# Minibinder designs against a Mesorhizobium LamG domain-containing protein

Target, a LamG domain-containing protein from Mesorhizobium: MAINFAGGTNQLLWSPPTSQPVNGCVAFLMKTTQTTVNACPIACWNSSSRNGWGFVINNTLNKILAQGTNTTSTASIQLTSTTSINDGNWHHVAFNYRRNSGTNELFVNGVSEATGATSPSWNPTGSPALALGDNNDTFWPSYVGELAQIGHWSANLDAAEIAGLAKGFTPPKIRPASLISNIPLIREVNDFKAGLVPTVTGTSVSVHPRVVGPWF

Starting binder: QPKLERLLKHDYGDGTYLEVYYFKPTNSYYAYVYSDNPDDEDVLNKITKEEADELVKRGATDDDLERYEQ

Co-folded model of the target and the binder:
């Protein structure tokens, strides 16, 4: 049972989320037919200073863009998929990021699709909220679709680990010592790794994608 | 300290499982049904403490599987 976002004010919000690492990986399953430019499924982004990481359905339509921005809204990294992700099928998205320097990498369905170097550093100021369904303000349009199996690690994952996630292995099975957030979205909305409960606005339960259990 | 504690893992012997969990931040209990077959859906149900205690005490049965796979 995944979670469906109808757009508008539909949101799950952690304010604050678990502590955000300098080098990390965020991964999730998404399903949408939305063609709205820059609709945002997930972001951990300080809306006041516009810094942190976020994902949008990018300006070329049908692609997912992973973005890290600094305090001036200058994108320190923007990685765009080559796979179209808004075809109504489930897609796995993973983003290895390095906020100070080094190579960031975007994976879709377990395949590396983009890399790029951080420039400049994009460590956020403040404590960015984690939002599912939007970016916790009106900067990006709200997401219309489903989300499942959000994982966040305090390390970059290797290609085999990301391929495992894309084949349906759940976050707790993949590098568990580095896992800092596990938000499966199976009827429940909690971050079961961090022990954090979100503020829920307007979401509903939907059919969860196939995974290789258990999700703990 | 783990935020989520597994209280029971029951293997039905056919690649189907029922697990019981305690989630400390909300003082909540869950029955989680899953299988080795990727075509089967995982099902998580919030249950009462009394239901969790019963499952842990006696172990899971085929009736529990039917109940909690809904």
């Amino acid at each position: 049972m995944a979670i469906n976002f109808a757009g508008g004010t539909n949101q799950l919000l952690w304010s604050p989320p678990t502590s955000q690492p300098v080098n990390g990986c965020v991964a999730f399953l998404m399903k949408t037919t939305q063609t709205t430019v820059n609709a945002c499924p997930i972001a951990c982004w300080n809306s006041s200073s516009r810094n942190g990481w976020g994902f949008v359905i990018n300006n070329t339509l049908n692609k997912i863009l992973a973005q890290g921005t600094n305090t001036t809204s200058t994108a320190s990294i923007q990685l765009t998929s080559t796979t179209s992700i808004n075809d109504g099928n489930w897609h796995h998205v993973a983003f290895n990021y390095r906020r100070n320097s080094g190579t960031n990498e975007l994976f879709v369905n377990g395949v590396s699709e983009a890399t790029g170097a951080t420039s400049p550093s994009w460590n956020p100021t403040g404590s960015p909220a984690l939002a599912l369904g939007d970016n916790n303000d009106t900067f990006w349009p709200s997401y219309v679709g489903e989300l499942a199996q959000i994982g966040h690690w305090s390390a970059n994952l290797d290609a085999a680990e990301i391929a495992g996630l894309a084949k349906g292995f759940t976050p707790p099975k993949i590098r568990p010592a580095s896992l800092i957030s596990n938000i499966p979205l199976i009827r429940e909305v909690n971050d079961f790794k961090a022990g954090l409960v979100p503020t829920v606005t307007g979401t509903s339960v939907s059919v969860h994608p196939r995974v290789v259990g258990p999700w703990f | 300290q783990p935020k989520l504690e597994r209280l029971l893992k029951h293997d039905y012997g056919d690649g189907t499982y029922l697990e019981v969990y305690y989630f400390k931040p909300t003082n909540s209990y869950y029955a989680y049904v899953y299988s080795d077959n990727p075509d089967d859906e995982d099902v998580l149900n919030k249950i009462t403490k009394e239901e969790a205690d019963e499952l842990v005490k006696r172990g899971a049965t085929d009736d529990d599987l039917e109940r909690y796979e809904q």

All structures and binding changes here are computed predictions, and none has been checked by measurement.

## Design 1: L4Q + D39Q + L44V

Does L4Q + D39Q + L44V leave the target bound more firmly than the starting binder does? No, less firmly, by prediction, and the complex cannot be modelled reliably. Originally, strand residues Leu4 and Leu44 cover the target's Phe192/Phe216 and Ile186/Glu188, respectively, while loop residue Asp39's backbone hydrogen-bonds to target Arg210. Making one leucine polar and shortening the other plausibly weakens hydrophobic packing.

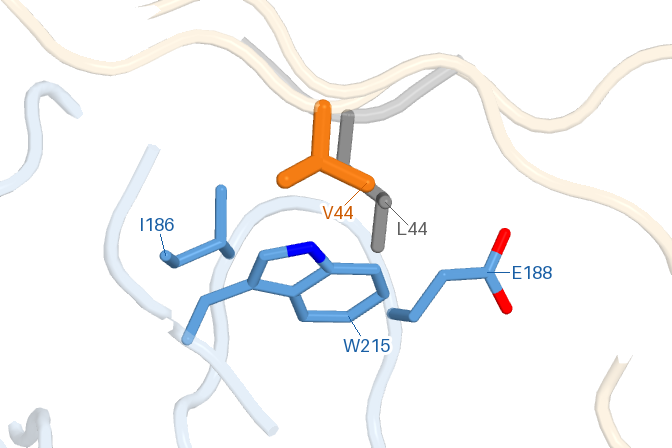
L44V near target Ile186, Glu188 and Trp215, with the old side chain gray, the new orange and target residues blue. These views use one predicted model apiece and draw its polar contacts as dashes; the discussion ignores those that don't recur across predictions.

## Design 2: Y30F + E41D + N45V

Does Y30F + E41D + N45V damage binding? It does; predicted binding suffers, and no dependable pose emerges. Phenylalanine and valine cannot make the side-chain hydrogen bonds that strand residues Tyr30 and Asn45 offer target Glu188 and Arg187, which may explain the loss. Loop residue Glu41 only grazes the target to begin with.

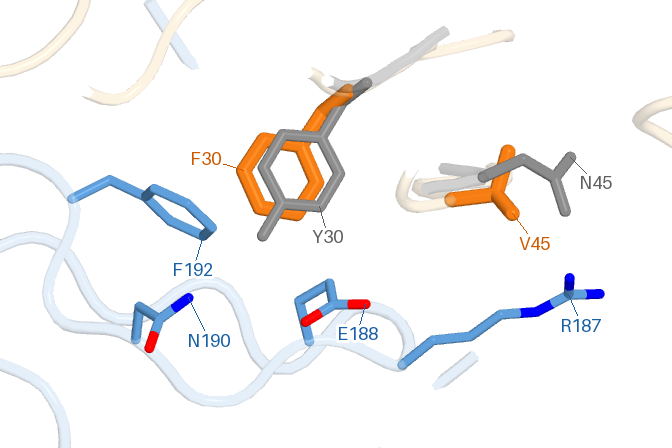
Y30F and N45V beside target Arg187, Glu188, Asn190 and Phe192.

## Design 3: Y34F

Does Y34F impair binding? No, modelled binding is left about intact. On strand 3, Tyr34 lies against target Gly213 and Pro214, and phenylalanine keeps only the Gly213 contact. The hydroxyl has no target partner here, so removing it probably costs little. The starting binder stays.

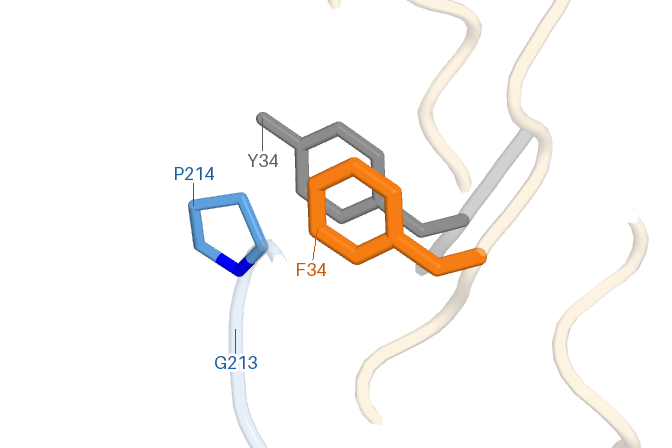
Y34F beside target Gly213 and Pro214.

## Design 4: E19I + D42N

After E19I + D42N, does the binder hold the target more or less avidly? Far more avidly, the prediction suggests, making this the best design so far. On strand 2, Glu19 skims target Pro214, whereas Ile19 settles against it, a nonpolar match for the proline ring. Asn42, on strand 4, sheds a charge and still makes only light contact. The binder's Leu4 also reaches target Trp215, and its Arg6 engages Phe216. Neither mutation can be credited alone.

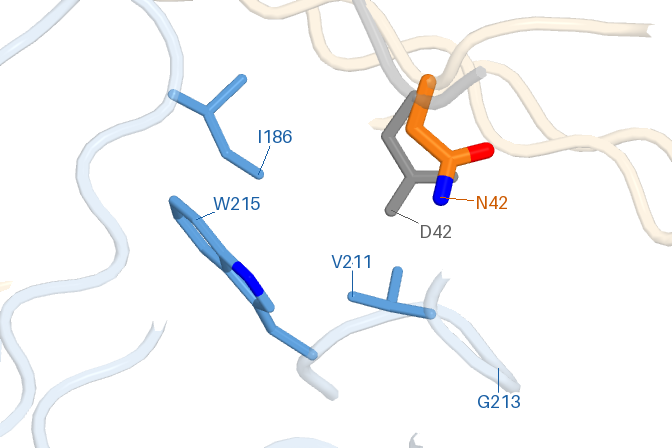
D42N near target Ile186, Val211, Gly213 and Trp215.

## Design 5: N37D + E41S + N45H

Does N37D + E41S + N45H gain or lose affinity against the best design so far? It gains predicted affinity and is carried forward. Yet all three positions loosen: Asp37 loses a faint loop contact with target Arg210, Ser41 retreats from Met1, and His45 lacks asparagine's hydrogen bond to Arg187. Gains elsewhere may compensate, as the binder's Tyr32 bonds to the target's Trp215 backbone and its Val43 meets Met1 and Arg187.

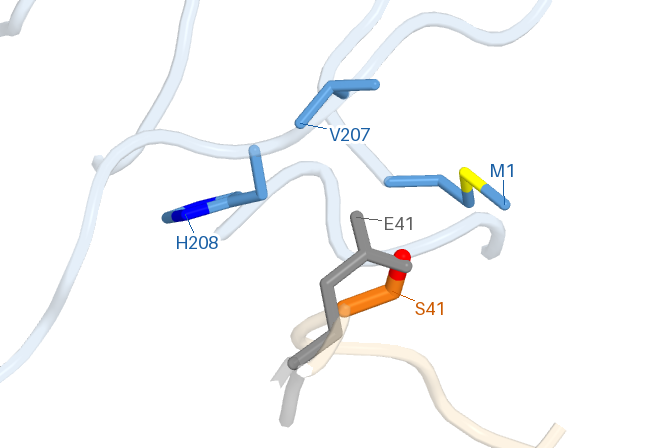
E41S near target Met1, Val207 and His208.

## Design 6: T16S + H45N

Is the target held more firmly after T16S + H45N? Yes, more firmly in the model, and both mutations are kept. Asn45 restores the hydrogen bond to target Arg187, while loop position 16 has no lasting target contact with either residue. The binder's Ser41 now rests on target Arg210 and bonds to Val211's backbone, and its Asn42 meets Val211, although Val43 loses its packing. The restored amide is the likelier contributor, but is not tested alone.

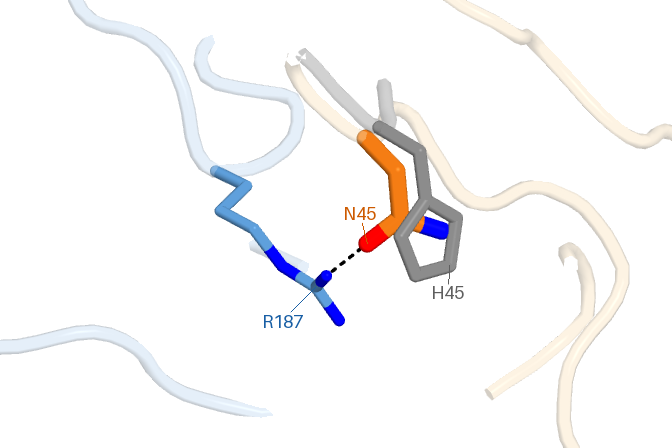
H45N beside target Arg187.

## Design 7: F23Y + V43L

Does F23Y + V43L damage binding? It does; computed binding suffers badly. On strand 2, Tyr23 keeps phenylalanine's contacts with target Asn190, Phe192 and Gly195 and adds a hydrogen bond to Leu196's backbone. On strand 4, Leu43 meets target Met1, where valine only brushes Ile186 and Arg187. Binder Ser41 loses its hold on Arg210 and Val211, which may contribute, but the contacts do not fully explain so large a drop.

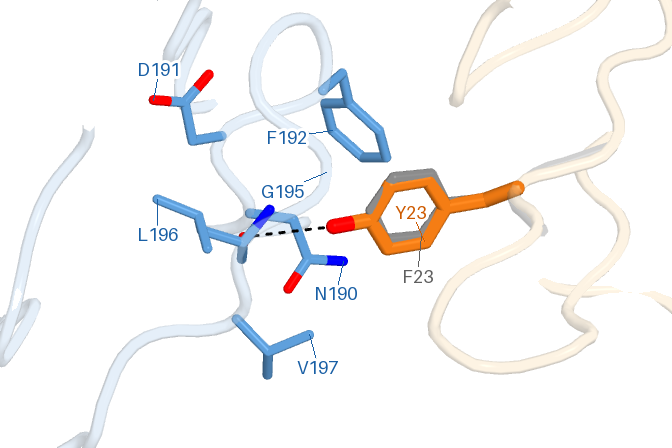
F23Y near target Asn190, Phe192, Gly195 and Leu196.

## Design 8: Y32P + Y34I + N42Q

Does Y32P + Y34I + N42Q impair binding? Yes, predicted binding is severely impaired, and the binder shifts. Pro32 gives up tyrosine's packing on target Pro214 and Trp215 and its bond to Trp215's backbone. Ile34 cannot make the hydrogen bonds that Tyr34 by now forms with the Val211 and Gly213 backbone. Gln42 trades target Ile186 and Val211 for a backbone bond to Met1. Losing two aromatic rings probably hurts, and proline may also distort strand 3.

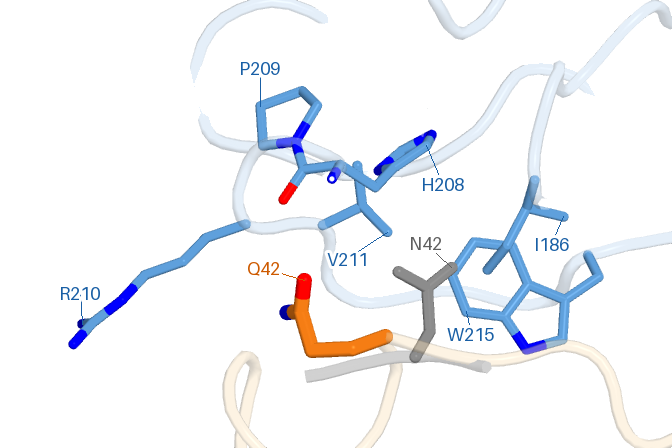
N42Q near target Ile186, Arg210, Val211 and Trp215.

## Design 9: F23A

With F23A, is the target bound more or less avidly? Much less avidly, the computation suggests, with no trustworthy pose. Alanine's methyl group cannot replace the ring spanning target Asn190, Phe192 and Gly195. This single mutation points to Phe23 as an anchor.

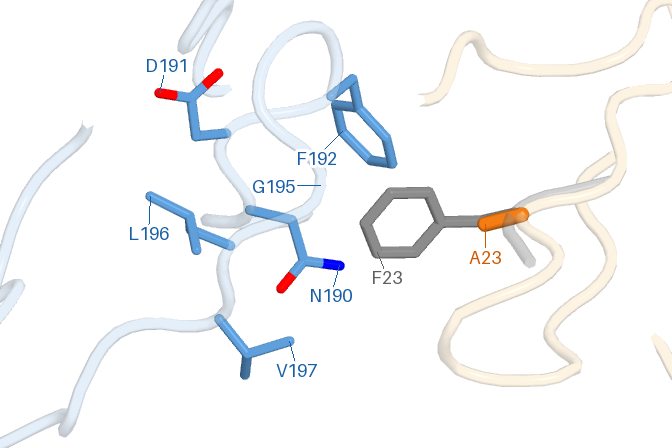
F23A, overlaid on the earlier design's pose, near target Asn190, Phe192 and Gly195.

## Design 10: Y34P + N45S

Does Y34P + N45S gain or lose affinity? It loses predicted affinity. Pro34 abandons tyrosine's contacts with target Val211, Gly213 and Pro214, and Ser45 seems too short to keep the hydrogen bond to Arg187. Binder Tyr17 picks up target Gly213, apparently without making up the difference.

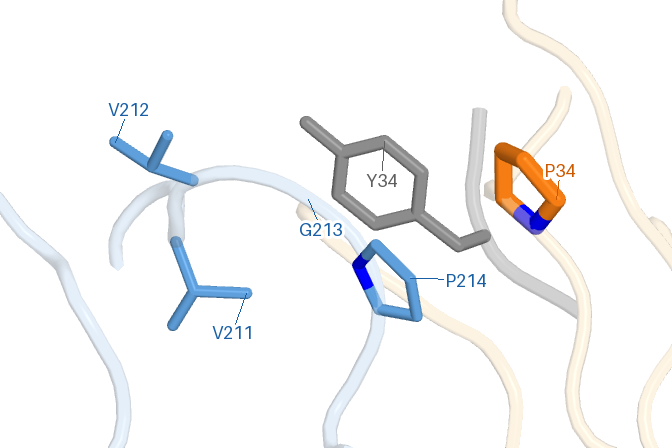
Y34P near target Val211, Val212, Gly213 and Pro214.

## Design 11: P25L + Y34W

Does P25L + Y34W hold the target more firmly than the best design so far? No, far less firmly, by prediction. Loop residue Leu25 adds target Leu196 to proline's Gly195 contact, but gives up proline's rigidity. Trp34 keeps the bond to target Val211 while losing its packing there and the bond to Gly213. Binder Ser41 also lets go of Arg210 and Val211. Either mutation could contribute.

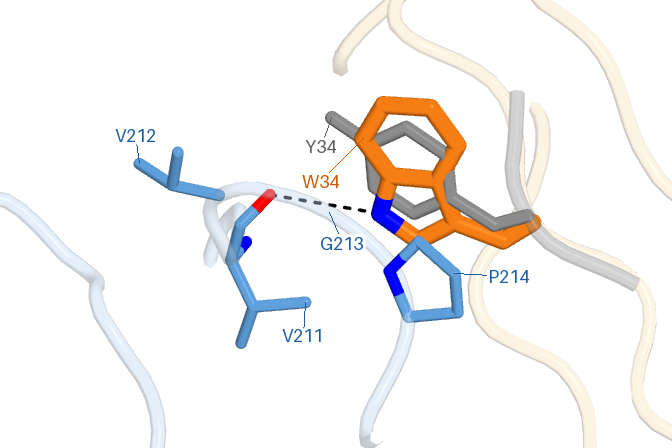
Y34W beside target Val211, Val212, Gly213 and Pro214.

## Design 12: F23Y + Q70F

Does F23Y + Q70F damage binding? It does; modelled binding falls sharply. Tyr23 now bonds to target Asp191's backbone and leaves Asn190. Terminal Phe70 keeps glutamine's bond to target Arg187, which uses the binder's backbone. Binder Ser41 and Asn42 both lose Val211. Both designs with Tyr23 fare badly, suggesting that the hydroxyl is unwelcome, though neither isolates it.

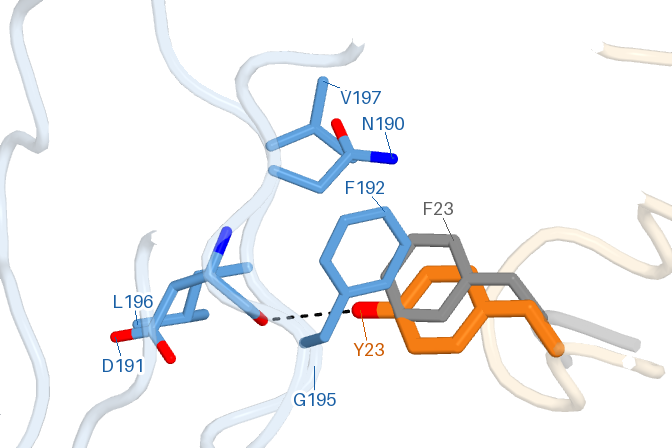
F23Y near target Asn190, Asp191, Phe192 and Gly195.

## Design 13: D37E

Does D37E impair binding? No, it improves predicted binding and becomes the best design so far. Both acids make only glancing contact with target Arg210. Farther along the binder's loop, however, Asp39 and Asp40 now meet target Val207, and Asp40 bonds to Met1's backbone. The longer side chain may help indirectly, by changing how the loop sits.

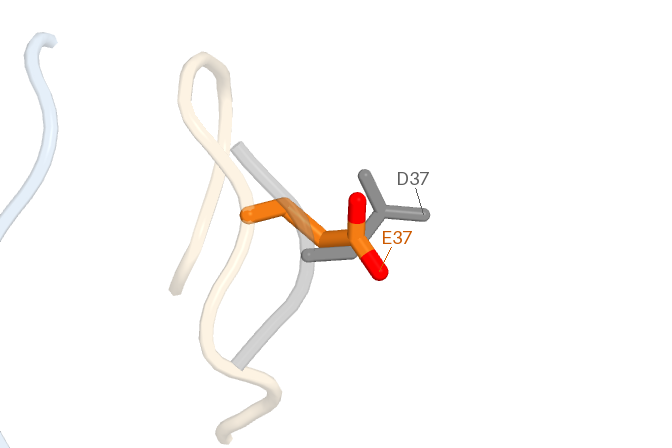
D37E, with no target residue close enough to be drawn.

## Design 14: Y34W

After Y34W alone, is binding more or less avid? Less avid, it seems from the model. Tryptophan keeps both hydrogen bonds to the target backbone but loses tyrosine's packing on Val211 and Val212. The binder also loses its Tyr30 bond to target Glu188 and its Asp40 bond to Met1. The larger ring probably fits this stretch less well.

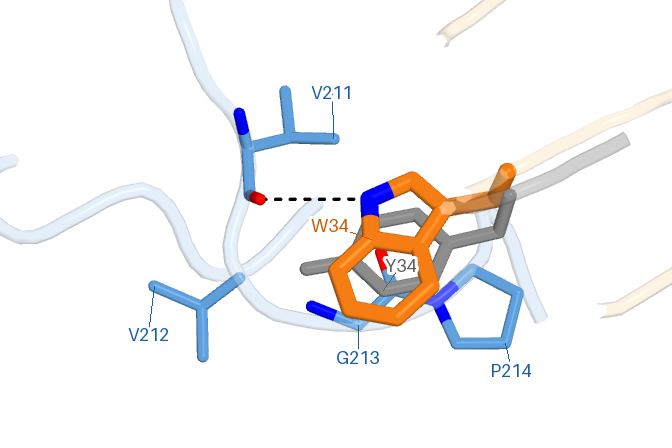
Y34W beside target Val211, Val212, Gly213 and Pro214.

## Design 15: R6Q + Y34R

Does R6Q + Y34R gain or lose affinity? It loses a great deal of predicted affinity. On strand 1, Gln6 drops arginine's hydrogen bond to target Phe216's backbone. Arg34 retains the bonds to target Val211 and Gly213, but lacks the ring's packing and brings a positive charge close to Arg210, where repulsion is likely. The two effects cannot be separated.

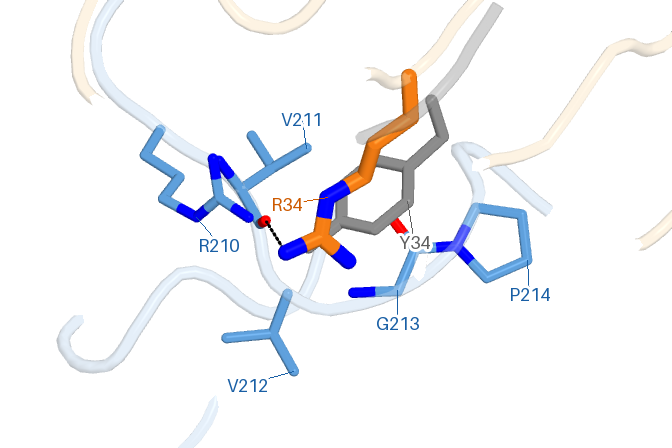
Y34R near target Arg210, Val211, Gly213 and Pro214.

## What the predictions favor

The best overall is design 13, predicted to bind far better than the start, with a confidently modelled interface. It carries T16S + E19I + N37E + E41S + D42N.

Final binder: QPKLERLLKHDYGDGSYLIVYYFKPTNSYYAYVYSDEPDDSNVLNKITKEEADELVKRGATDDDLERYEQ

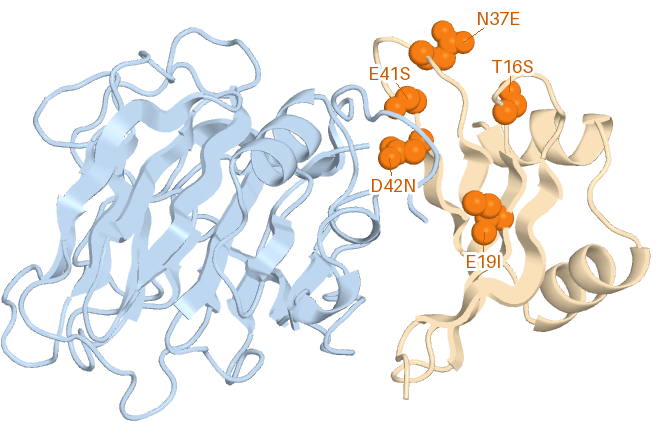
The final complex, with the target pale blue, the binder pale orange and side chains that differ from the start as orange spheres.

The predictions favor a binder sheet that covers the target's exposed loops with nonpolar and aromatic side chains. Phe23, Leu4 and Leu44 surround target Phe192, while Ile19, Tyr21 and Tyr32 cover the stretch from Pro214 to Phe216. Position 34 favors tyrosine, which both packs against Val211 through Pro214 and bonds to that backbone; phenylalanine is tolerated in the starting binder, before those bonds form.

Polar partners complete the interface: binder Tyr30 for target Glu188, Asn45 for Arg187, and Arg6 for Phe216's backbone. Near target Arg210, the models favor an acidic binder loop, with Asp36 forming a salt bridge and Glu37 preferred to aspartate, followed by the small Ser41 and neutral Asn42.

The clearest things to avoid are alanine at 23 and tryptophan at 34. Combined mutations also argue, less directly, against tyrosine at 23, proline in strand 3 and positive charge beside target Arg210.